The target is a putative nucleotidyltransferase from Pseudomonadota, possibly a single domain of a larger protein. The binding site spans a helix, a neighbouring β-strand surface and the loops around them, and mixes acidic side chains with hydrophobic ones.

Target sequence: MTFDITTYHFYQKLIQLPFVEKIILFGSRANGTFRPKSDIDIAIFCPSADTYQWNEVLNIIEDADTLLSIDCINLNDLPSNSSLKATIEANGIVIYEKIKS

Starting design, a 92-residue helical minibinder: NNSALIARVRRILASLRRARRGEIGKDDQRRTLRAALQFGISAASDPEERARLLEKYLDFRENKDRMTSEELQELAAELIESMESIEASLLQ

Predicted complex (target, then binder):
């Protein structure tokens, strides 16, 4: 069973945001345990984003081209000792990473 | 300029009030609660409130499919208070 998040318009809009540095797919779709109706779980690394910029992310998610629920986490909101953050960083699939100079 | 953030919090409040009253289906309640939590974590000015909302969001992620109607409505009532506080802060 295949799932390709990169074909979604919401993904294409997210990677065009200049403050988005990395997007990580996690949860059941990353570890292969997903069902057809499972959420799309993504974490976004955007350390410089303010509330307005994060609101742009939320607008894109609200208008997404899918009926699936999208669980979108600002990675910087997770404390350094979070087990979820550790799991995302260890087992997530990087689906976008901005090229750095 | 807070106008976009004020508009979002007001849309969230309207949906939360419907969710609290049981006027929308469970899937729409869950979407509403998720949206409120995601917005609140970013928009709340108080660091302790942001941390509290984050903890609620992480718990919601784990439990949403098993939450009773009463639990969903109870969370909606709590998030109404959080969103009203954020709205007040944005209007200052």
């Amino acid at each position: 069973m295949t799932f390709d998040i990169t074909t979604y318009h919401f993904y294409q809009k997210l990677i065009q945001l200049p403050f988005v540095e990395k997007i990580i797919l996690f949860g059941s779709r990353a570890n292969g345990t997903f069902r057809p109706k499972s959420d799309i779980d993504i974490a976004i690394f955007c350390p410089s984003a303010d509330t307005y910029q994060w609101n742009e992310v939320l607008n894109i998610i609200e208008d997404a081209d899918t009926l699936l629920s999208i669980d979108c986490i600002n990675l910087n909101d997770l404390p350094s000792n979070s087990s979820l953050k550790a799991t995302i960083e260890a087992n997530g699939i990087v689906i976008y990473e901005k090229i750095k100079s | 300029n807070n106008s976009a953030l004020i508009a979002r919090v007001r849309r969230i409040l309207a949906s939360l009030r419907r969710a609290r009253r049981g006027e929308i289906g469970k899937d729409d309640q869950r979407r509403t609660l998720r949206a409120a939590l995601q917005f609140g974590i970013s928009a709340a000015s108080d660091p302790e409130e942001r941390a509290r909302l984050l903890e609620k969001y992480l718990d919601f992620r784990e439990n949403k499919d098993r939450m009773t109607s009463e639990e969903l409505q109870e969370l909606a009532a709590e998030l109404i208070e959080s969103m009203e506080s954020i709205e007040a802060s944005l209007l200052q």

Every structure and outcome here is computed rather than measured, with effects judged at the interface of a predicted complex.

At the start, the binder's N-terminus and helix 1 lie along the target helix that carries T51, Y52, N55, L58 and E62. Binder helix 2 meets both that helix and the target strand around I70 and C72, while helix 3 reaches target F26, D39, D41, D71, I73 and L78. Each mutant is made from the working design, meaning the best so far, and is compared with it.

## Mutant 1

Q: What does N1Y/R34F do to the starting design?

A: It is predicted to diminish binding. Binder N1 hydrogen-bonds through its backbone to target Y52, which tyrosine only grazes. In helix 2, R34 packs on target I70 and hydrogen-bonds to its backbone, whereas phenylalanine rests against target D71. An aromatic ring is a poor partner for a carboxylate, and the lost hydrogen bonds probably outweigh new packing elsewhere on target L84. The starting design stays.

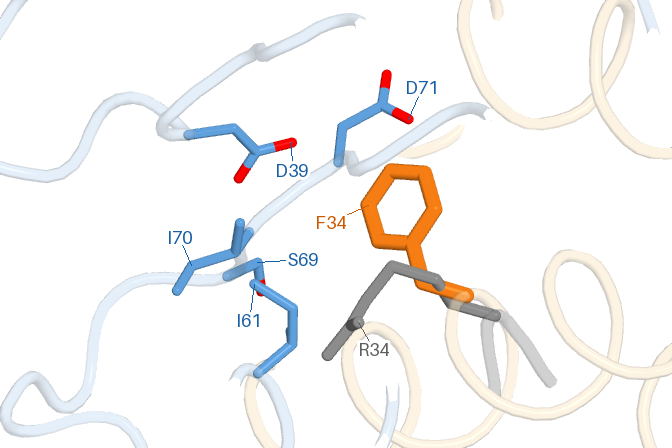
R34F near target D39, I70 and D71, with the old side chain gray, the new one orange and target residues blue. Dashes in these pictures mark polar contacts in a single prediction; the text counts only contacts that most of the models share.

## Mutant 2

Q: How does L54D/Y57F, in helix 3, fare?

A: Predicted affinity decreases sharply, and the edits are dropped. Binder L54 packs on target L78, but aspartate hardly reaches that nonpolar patch. Phenylalanine at 57 keeps the tyrosine's packing on target I73, yet lacks the hydroxyl that bonds to target D71. Either loss could be responsible.

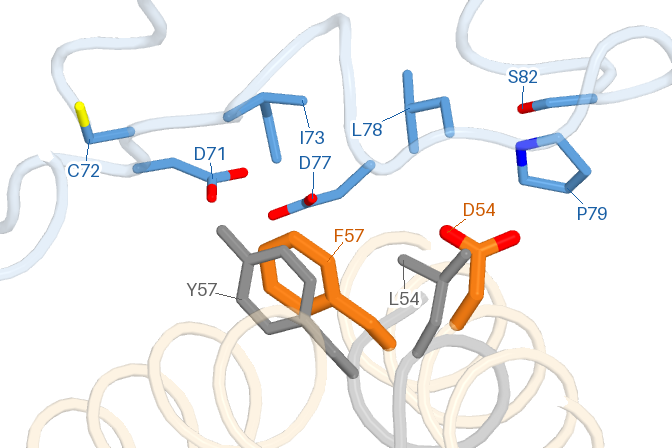
L54D/Y57F beside target D71, I73, L78 and P79.

## Mutant 3

Q: What follows from the binder edits F39L/L58D?

A: The pair is expected to reduce affinity greatly. Leucine at 39 still packs on target L58, as phenylalanine does, though with less surface to offer. The binder's own L58 lightly touches target L78 and L84, and aspartate puts a charge beside L84, which may be costly. The N-terminal backbone bond to target Y52 also disappears. Neither edit is kept.

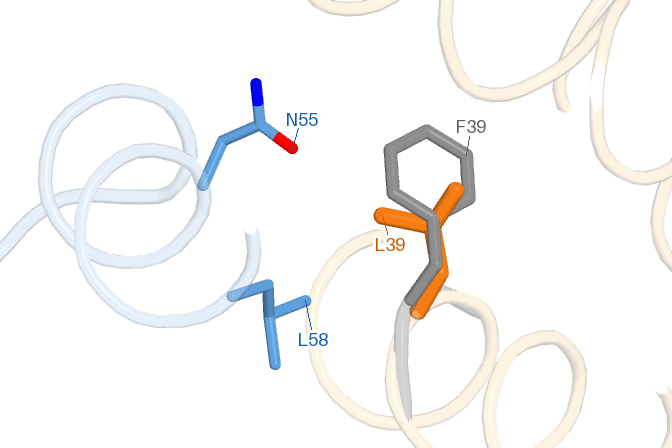
F39L with target N55 and L58.

## Mutant 4

Q: Where does N1S/A4P/S42R/R52S lead?

A: This mutant is predicted to boost binding and becomes the working design. In helix 2, S42 packs on target W54 and makes a backbone hydrogen bond with target T51. Arginine keeps these contacts and reaches farther, packing on T51, hydrogen-bonding to target N74 and the A49 backbone, and forming a salt bridge with target D77. Binder R34 also gains a salt bridge to target D39.

Binder S1 preserves the bond to target Y52, P4 only brushes target N55, and position 52 stays off the interface. S42R is the likeliest contributor, though it is not tested alone.

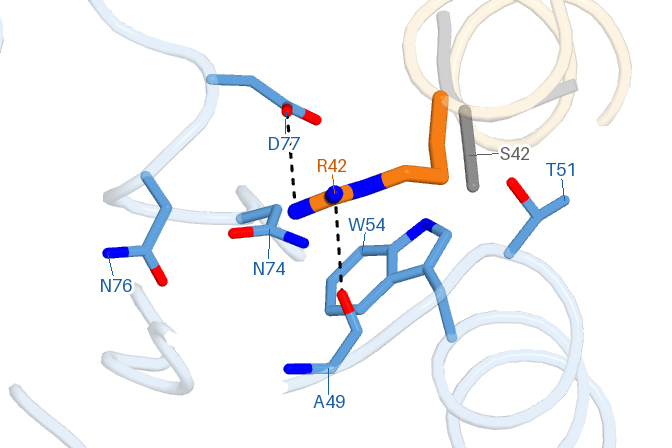
S42R among target A49, T51, W54, N74 and D77.

## Mutant 5

Q: What happens with L5A/R8S/Y57F?

A: Predicted affinity falls steeply, and no reliable bound arrangement emerges. In the working design, L5 packs on target T51, Y52 and N55, while R8 hydrogen-bonds to target N55 and N59 and pairs with E62. Alanine and serine are probably too short for these roles, and Y57F again removes the hydroxyl facing target D71. The mutant is set aside.

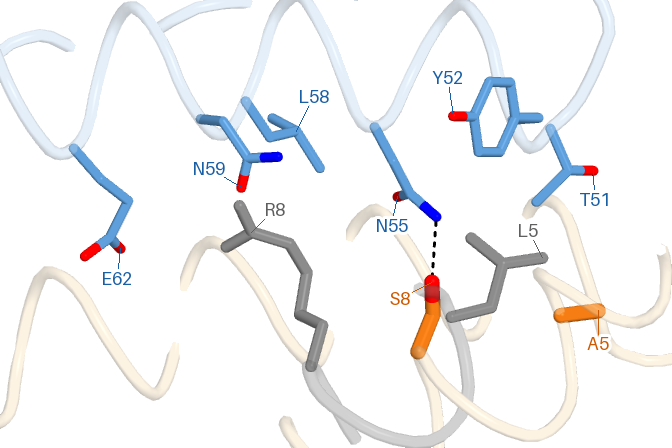
L5A/R8S facing target T51, Y52, N55, N59 and E62.

## Mutant 6

Q: How does the binder respond to F39L/L58F?

A: These edits are expected to reduce affinity, so they are not carried forward. Phenylalanine at binder 58 packs on target L78, S82 and L84, where leucine only skims L84. However, L39 loses its hold on target L58, and binder L5 loses its packing on target Y52 and N55. Extra contact at one edge seems not to repay a looser grip on the target helix.

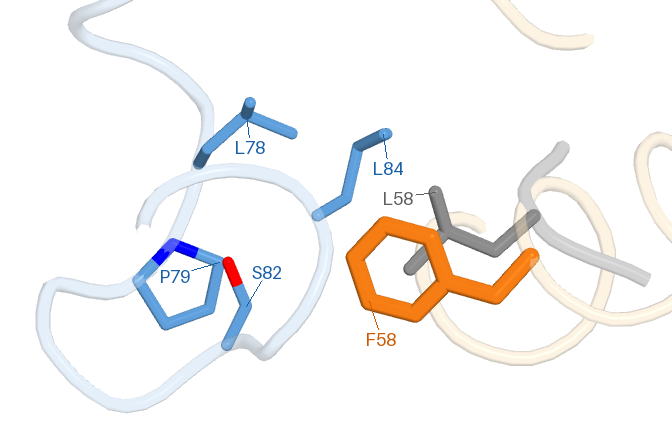
L58F with target L78, P79, S82 and L84.

## Mutant 7

Q: What is the effect of R8E/R34M/F39I/Y57R?

A: It is predicted to diminish binding severely, leaving the binder's placement uncertain. R8E turns the salt-bridge partner of target E62 into a like charge, and R34M removes the charge that pairs with target D39. The other edits replace the rings that pack on target L58 and I73. No single cause can be picked out, and the working design stands.

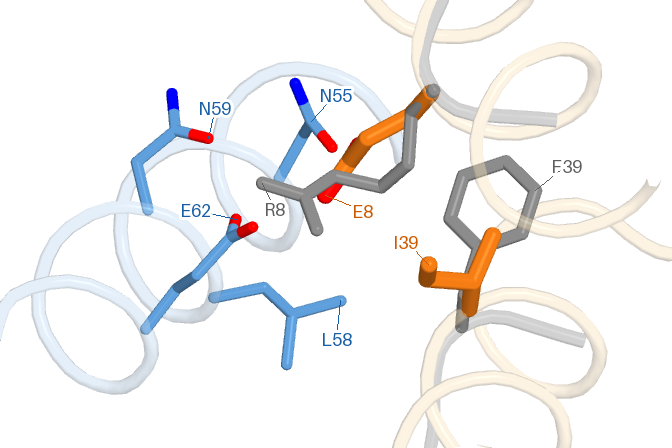
R8E/F39I laid onto the working design's pose, near target N55, L58, N59 and E62.

## Mutant 8

Q: What comes of L5T/R8T/L54V/Y57L?

A: A large decrease in affinity is predicted, with no trustworthy complex, and the edits are discarded. Every side chain shrinks. The threonines probably cannot match the packing of L5 around target Y52 or the reach of R8 to target E62. Valine offers target L78 and P79 less surface than L54 does, and leucine cannot replace the hydrogen bond from Y57 to target D71.

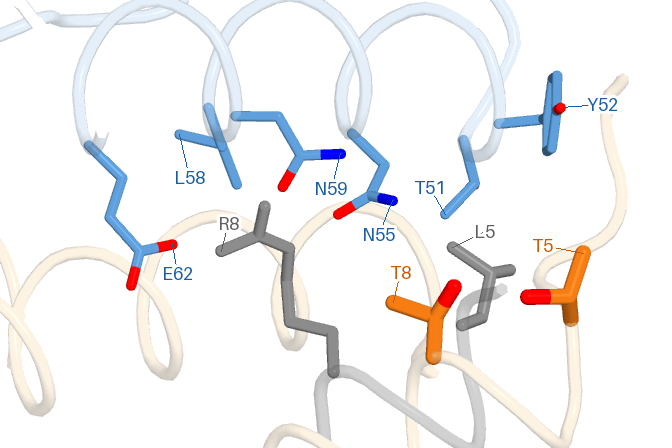
L5T/R8T facing target T51, Y52, N55, N59 and E62.

## Mutant 9

Q: How does Q38W/F39I/I41R, all in helix 2, compare?

A: It is expected to reduce affinity substantially, and the binder finds no convincing position. Q38 lies between target W54 and the C72 backbone, hydrogen-bonding to both, and tryptophan may be too bulky for that space. F39I removes the ring against target L58. Arginine at 41 could in principle pair with target D77, where isoleucine packs, but any such benefit fails to rescue the mutant. It is dropped.

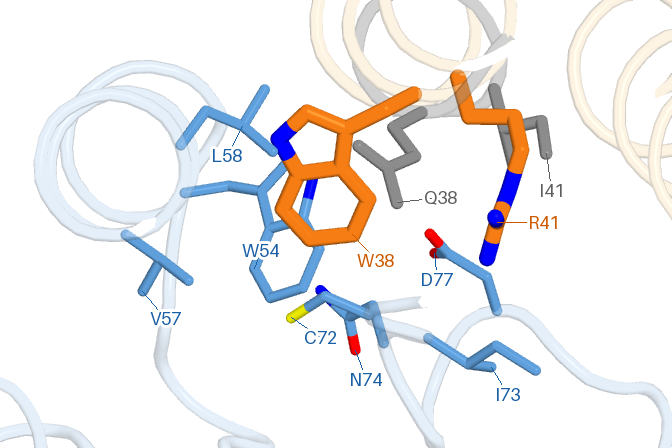
Q38W/I41R laid onto the working design's pose, near target W54, L58, C72 and D77.

## Mutant 10

Q: What does Q38A/R50K/L54I bring?

A: Predicted affinity increases, making this the new working design. Alanine at 38 gives up the hydrogen bond to target C72 but keeps the backbone bond with target W54. Isoleucine at 54 still packs on target P79, though no longer on L78, and position 50 has no lasting target contact either way.

Elsewhere, binder R34 and Y57 gain packing on target D71, and binder L58 on target L84, while R34 and R42 lose hydrogen bonds to target S69 and T51, respectively. A small residue at 38 may let the helices settle more comfortably, but no edit is isolated.

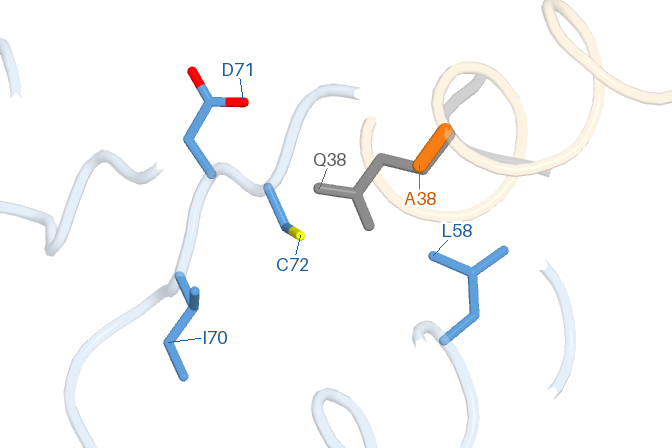
Q38A near target L58, I70, D71 and C72.

## Mutant 11

Q: What happens with R31V/R34E/Y57D/R61Q?

A: The combination is predicted to diminish binding drastically and yields no dependable complex. Binder R31 only grazes target S69, but R34 pairs with target D39, Y57 hydrogen-bonds to target D71, and R61 bridges target D41 and D71. Removing arginines and adding acids beside this aspartate cluster plausibly turns attraction into repulsion. None of the edits is kept.

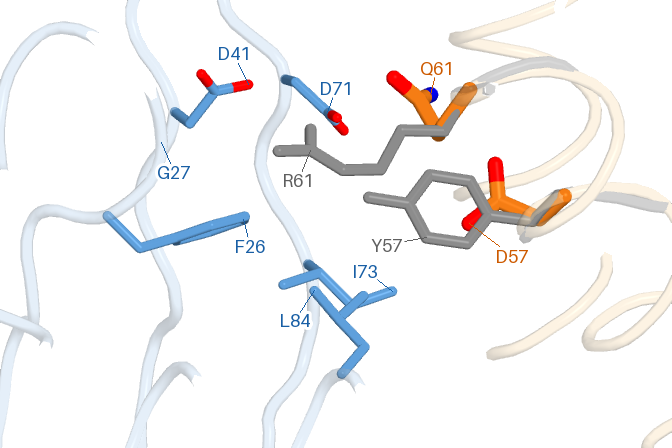
Y57D/R61Q laid onto the working design's pose, near target F26, D41, D71 and I73.

## Mutant 12

Q: And how does I41R/R61E fare?

A: Affinity is expected to drop steeply, with the docking unresolved. Binder R61 packs on target F26 as well as pairing with target D41 and D71, and glutamate would face those aspartates with their own charge. That is the probable cause, although I41R also alters the contact with target D77. The working design is unchanged.

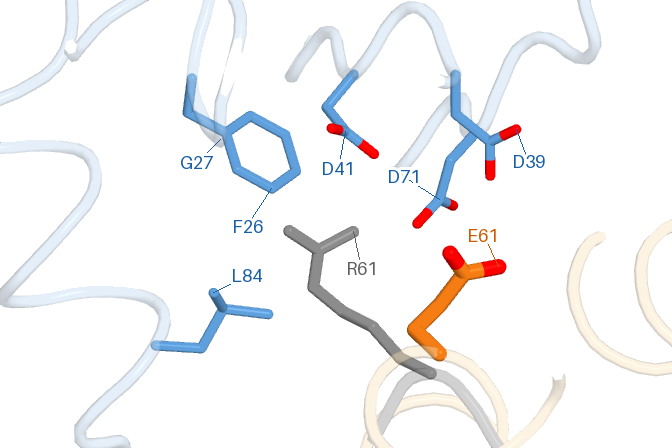
R61E laid onto the working design's pose, near target F26, D39, D41 and D71.

## Mutant 13

Q: What results from A43R/Y57A/R61Q?

A: Predicted affinity decreases greatly, no clear binding mode remains, and the mutant is discarded. A43R puts a long side chain where alanine just touches target T51. Y57A removes the ring lying on target D71 and I73, and glutamine cannot make the salt bridges of R61. No acid is introduced here, which suggests that losing these contacts can be costly even without added repulsion.

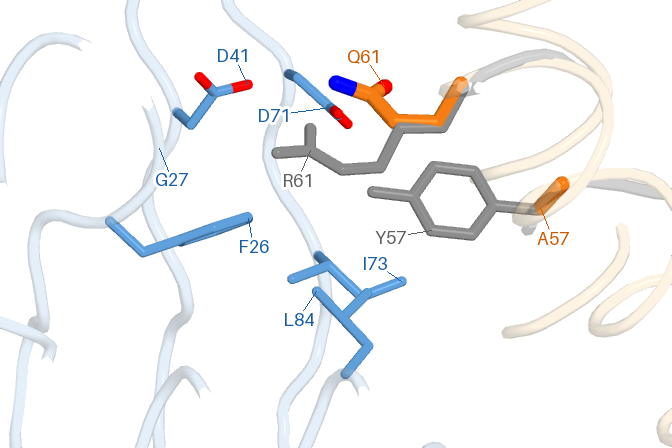
Y57A/R61Q laid onto the working design's pose, near target F26, D41, D71 and I73.

## Mutant 14

Q: How do the binder edits R31K/R42F/L58T play out?

A: They are expected to reduce affinity markedly and are not adopted. Phenylalanine at 42 preserves the packing on target T51 and W54 but meets target D77 without a salt bridge. Threonine at 58 barely reaches target L84, on which leucine packs, and binder A38 loses its bond to target W54. Lysine at 31 packs on target S69 and binder K50 now pairs with D77, but these gains apparently fall short.

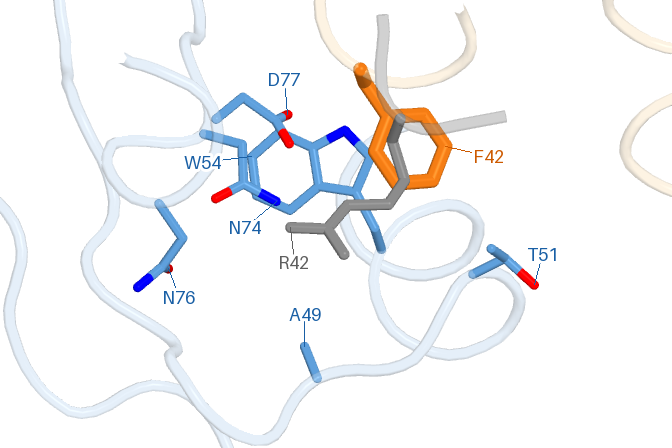
R42F among target T51, W54, N74 and D77.

## Mutant 15

Q: What does L37F/S89D do?

A: It is predicted to boost binding and becomes the working design. Neither position 37 in helix 2 nor position 89 in helix 4 makes steady contact with the target, before or after, so the contacts do not explain the gain. An indirect effect on the binder's own fold is possible.

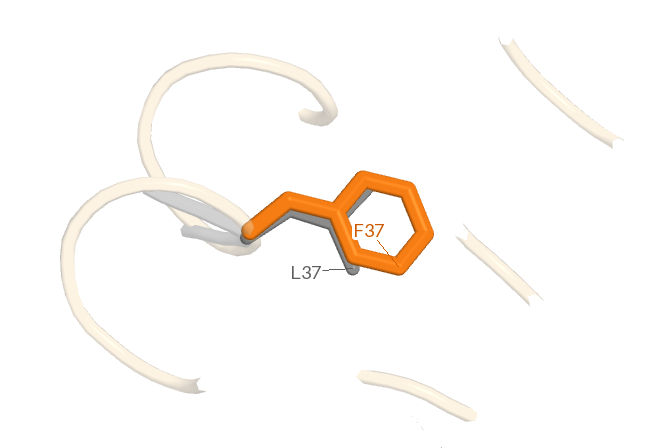
L37F, with no target residue close enough to be drawn.

## Mutant 16

Q: Where does R31T/F39T lead?

A: A large decrease in predicted affinity follows. In the current working design, R31 hydrogen-bonds to the backbone of target L67 and packs on S69, whereas threonine only brushes S69. Likewise, T39 scarcely touches target L58, on which F39 packs. Both replacements seem too short for their partners, and both are dropped.

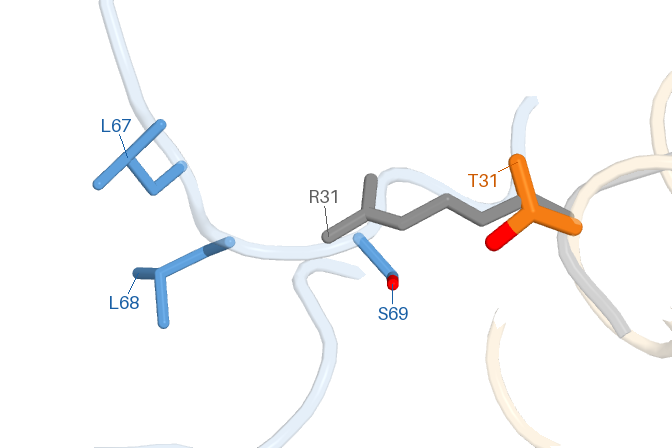
R31T near target L67, L68 and S69.

## Mutant 17

Q: What is the outcome of P4L/A38L?

A: The pair is predicted to diminish binding strongly. Binder P4 lightly touches target Y52 and N55, and A38 makes a backbone bond with target W54, but neither leucine holds a steady contact. Binder S1 and N2 also lose their hydrogen bonds to target Y52. Branched bulk at 38 may push the binder out of position, though P4L could contribute. The working design stays.

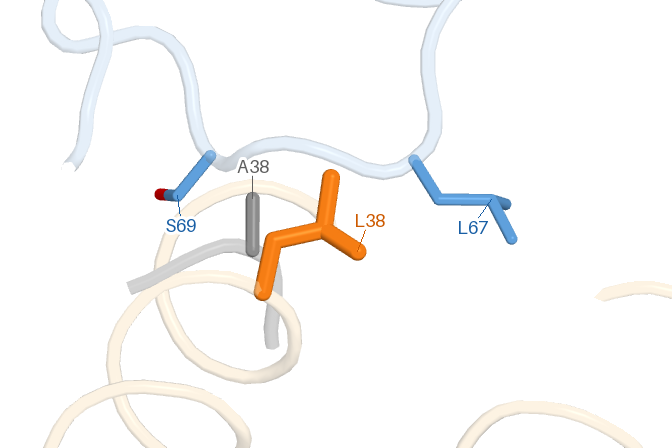
A38L, with the old binder laid onto the new pose, near target L67 and S69.

## Mutant 18

Q: How do the binder edits R31E/L58W compare?

A: They are expected to reduce affinity considerably, and the modelled complex is unreliable. Glutamate cannot donate the hydrogen bond that R31 gives the target L67 backbone, and it adds negative charge near an acidic surface. Tryptophan may be too large where leucine packs on target L84. Neither edit is retained.

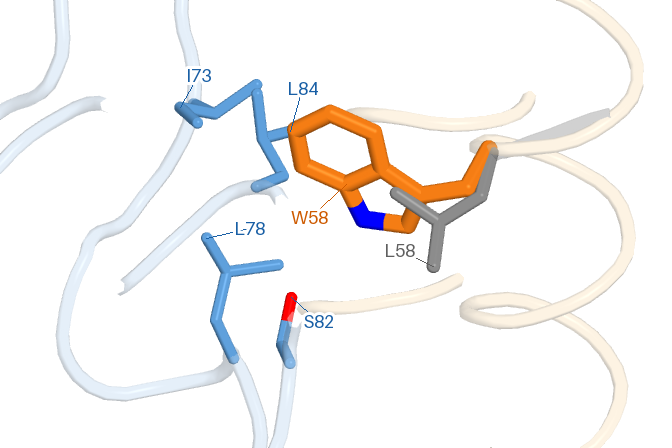
L58W laid onto the working design's pose, near target I73, L78, S82 and L84.

## Mutant 19

Q: What happens with R8I/R31I/R34A?

A: Predicted affinity decreases sharply, and the binder has no well-defined placement. The nonpolar replacements cannot reproduce the salt bridges from R8 to target E62 and from R34 to target D39, or the hydrogen bond from R31 to target L67. Polar anchors on helices 1 and 2 vanish together, which probably explains the result. The mutant is set aside.

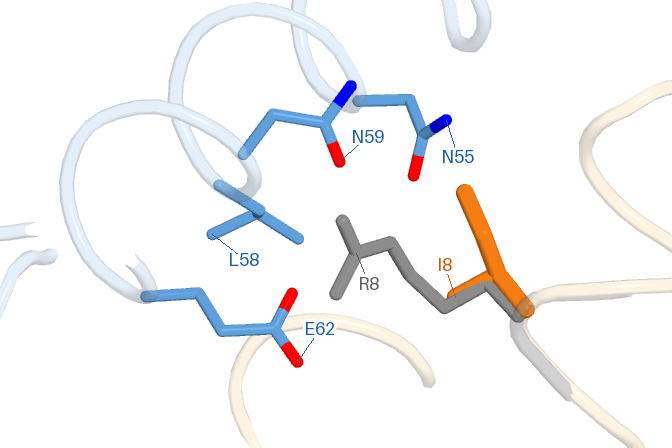
R8I laid onto the working design's pose, near target N55, L58, N59 and E62.

## The final design

The best design is mutant 15, which carries N1S/A4P/L37F/Q38A/S42R/R50K/R52S/L54I/S89D relative to the start. Its predicted affinity is far higher than the starting design's, and its interface is modelled with confidence.

Final sequence: SNSPLIARVRRILASLRRARRGEIGKDDQRRTLRAAFAFGIRAASDPEEKASLIEKYLDFRENKDRMTSEELQELAAELIESMESIEADLLQ

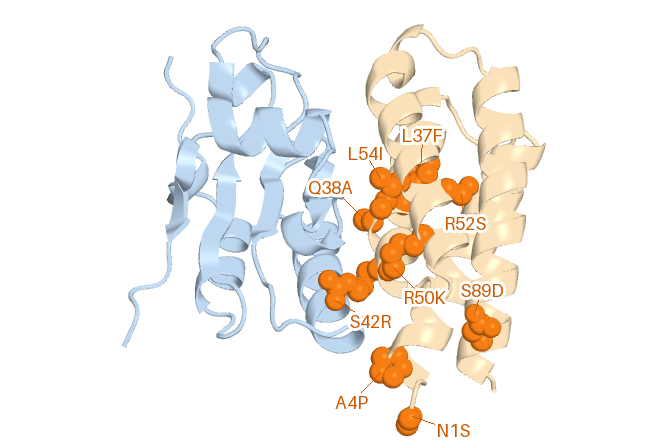
The whole final complex, with the target pale blue, the binder pale orange and side chains that differ from the start as orange spheres.

## What this target wants

The predictions favor long, positively charged binder side chains facing the target's acids: R8 and R11 at target E62, R34 and K64 at target D39, R42 at target D77, and R61 at target D41 and D71. Binder R31 adds a hydrogen bond to the target backbone at L67. Positions 11 and 64 are never varied, so their roles rest on modelled contacts alone.

Between these charges, the predictions favor well-fitted packing: binder L5 around target Y52, F39 on target L58, I41 against target D77, I54 on target P79, and binder L58 on target L84. Tyrosine suits position 57, with a ring for target I73 and a hydroxyl for D71. Position 38 does best as a small alanine, and the binder's N-terminus stays hydrogen-bonded to target Y52.

They disfavor acids facing the aspartate cluster or E62, charge at the nonpolar positions 54 and 58, bulk at 38 and 58, and shortening or neutralizing the interface arginines. Because every mutant combines edits, these preferences are inferences from patterns across the predictions.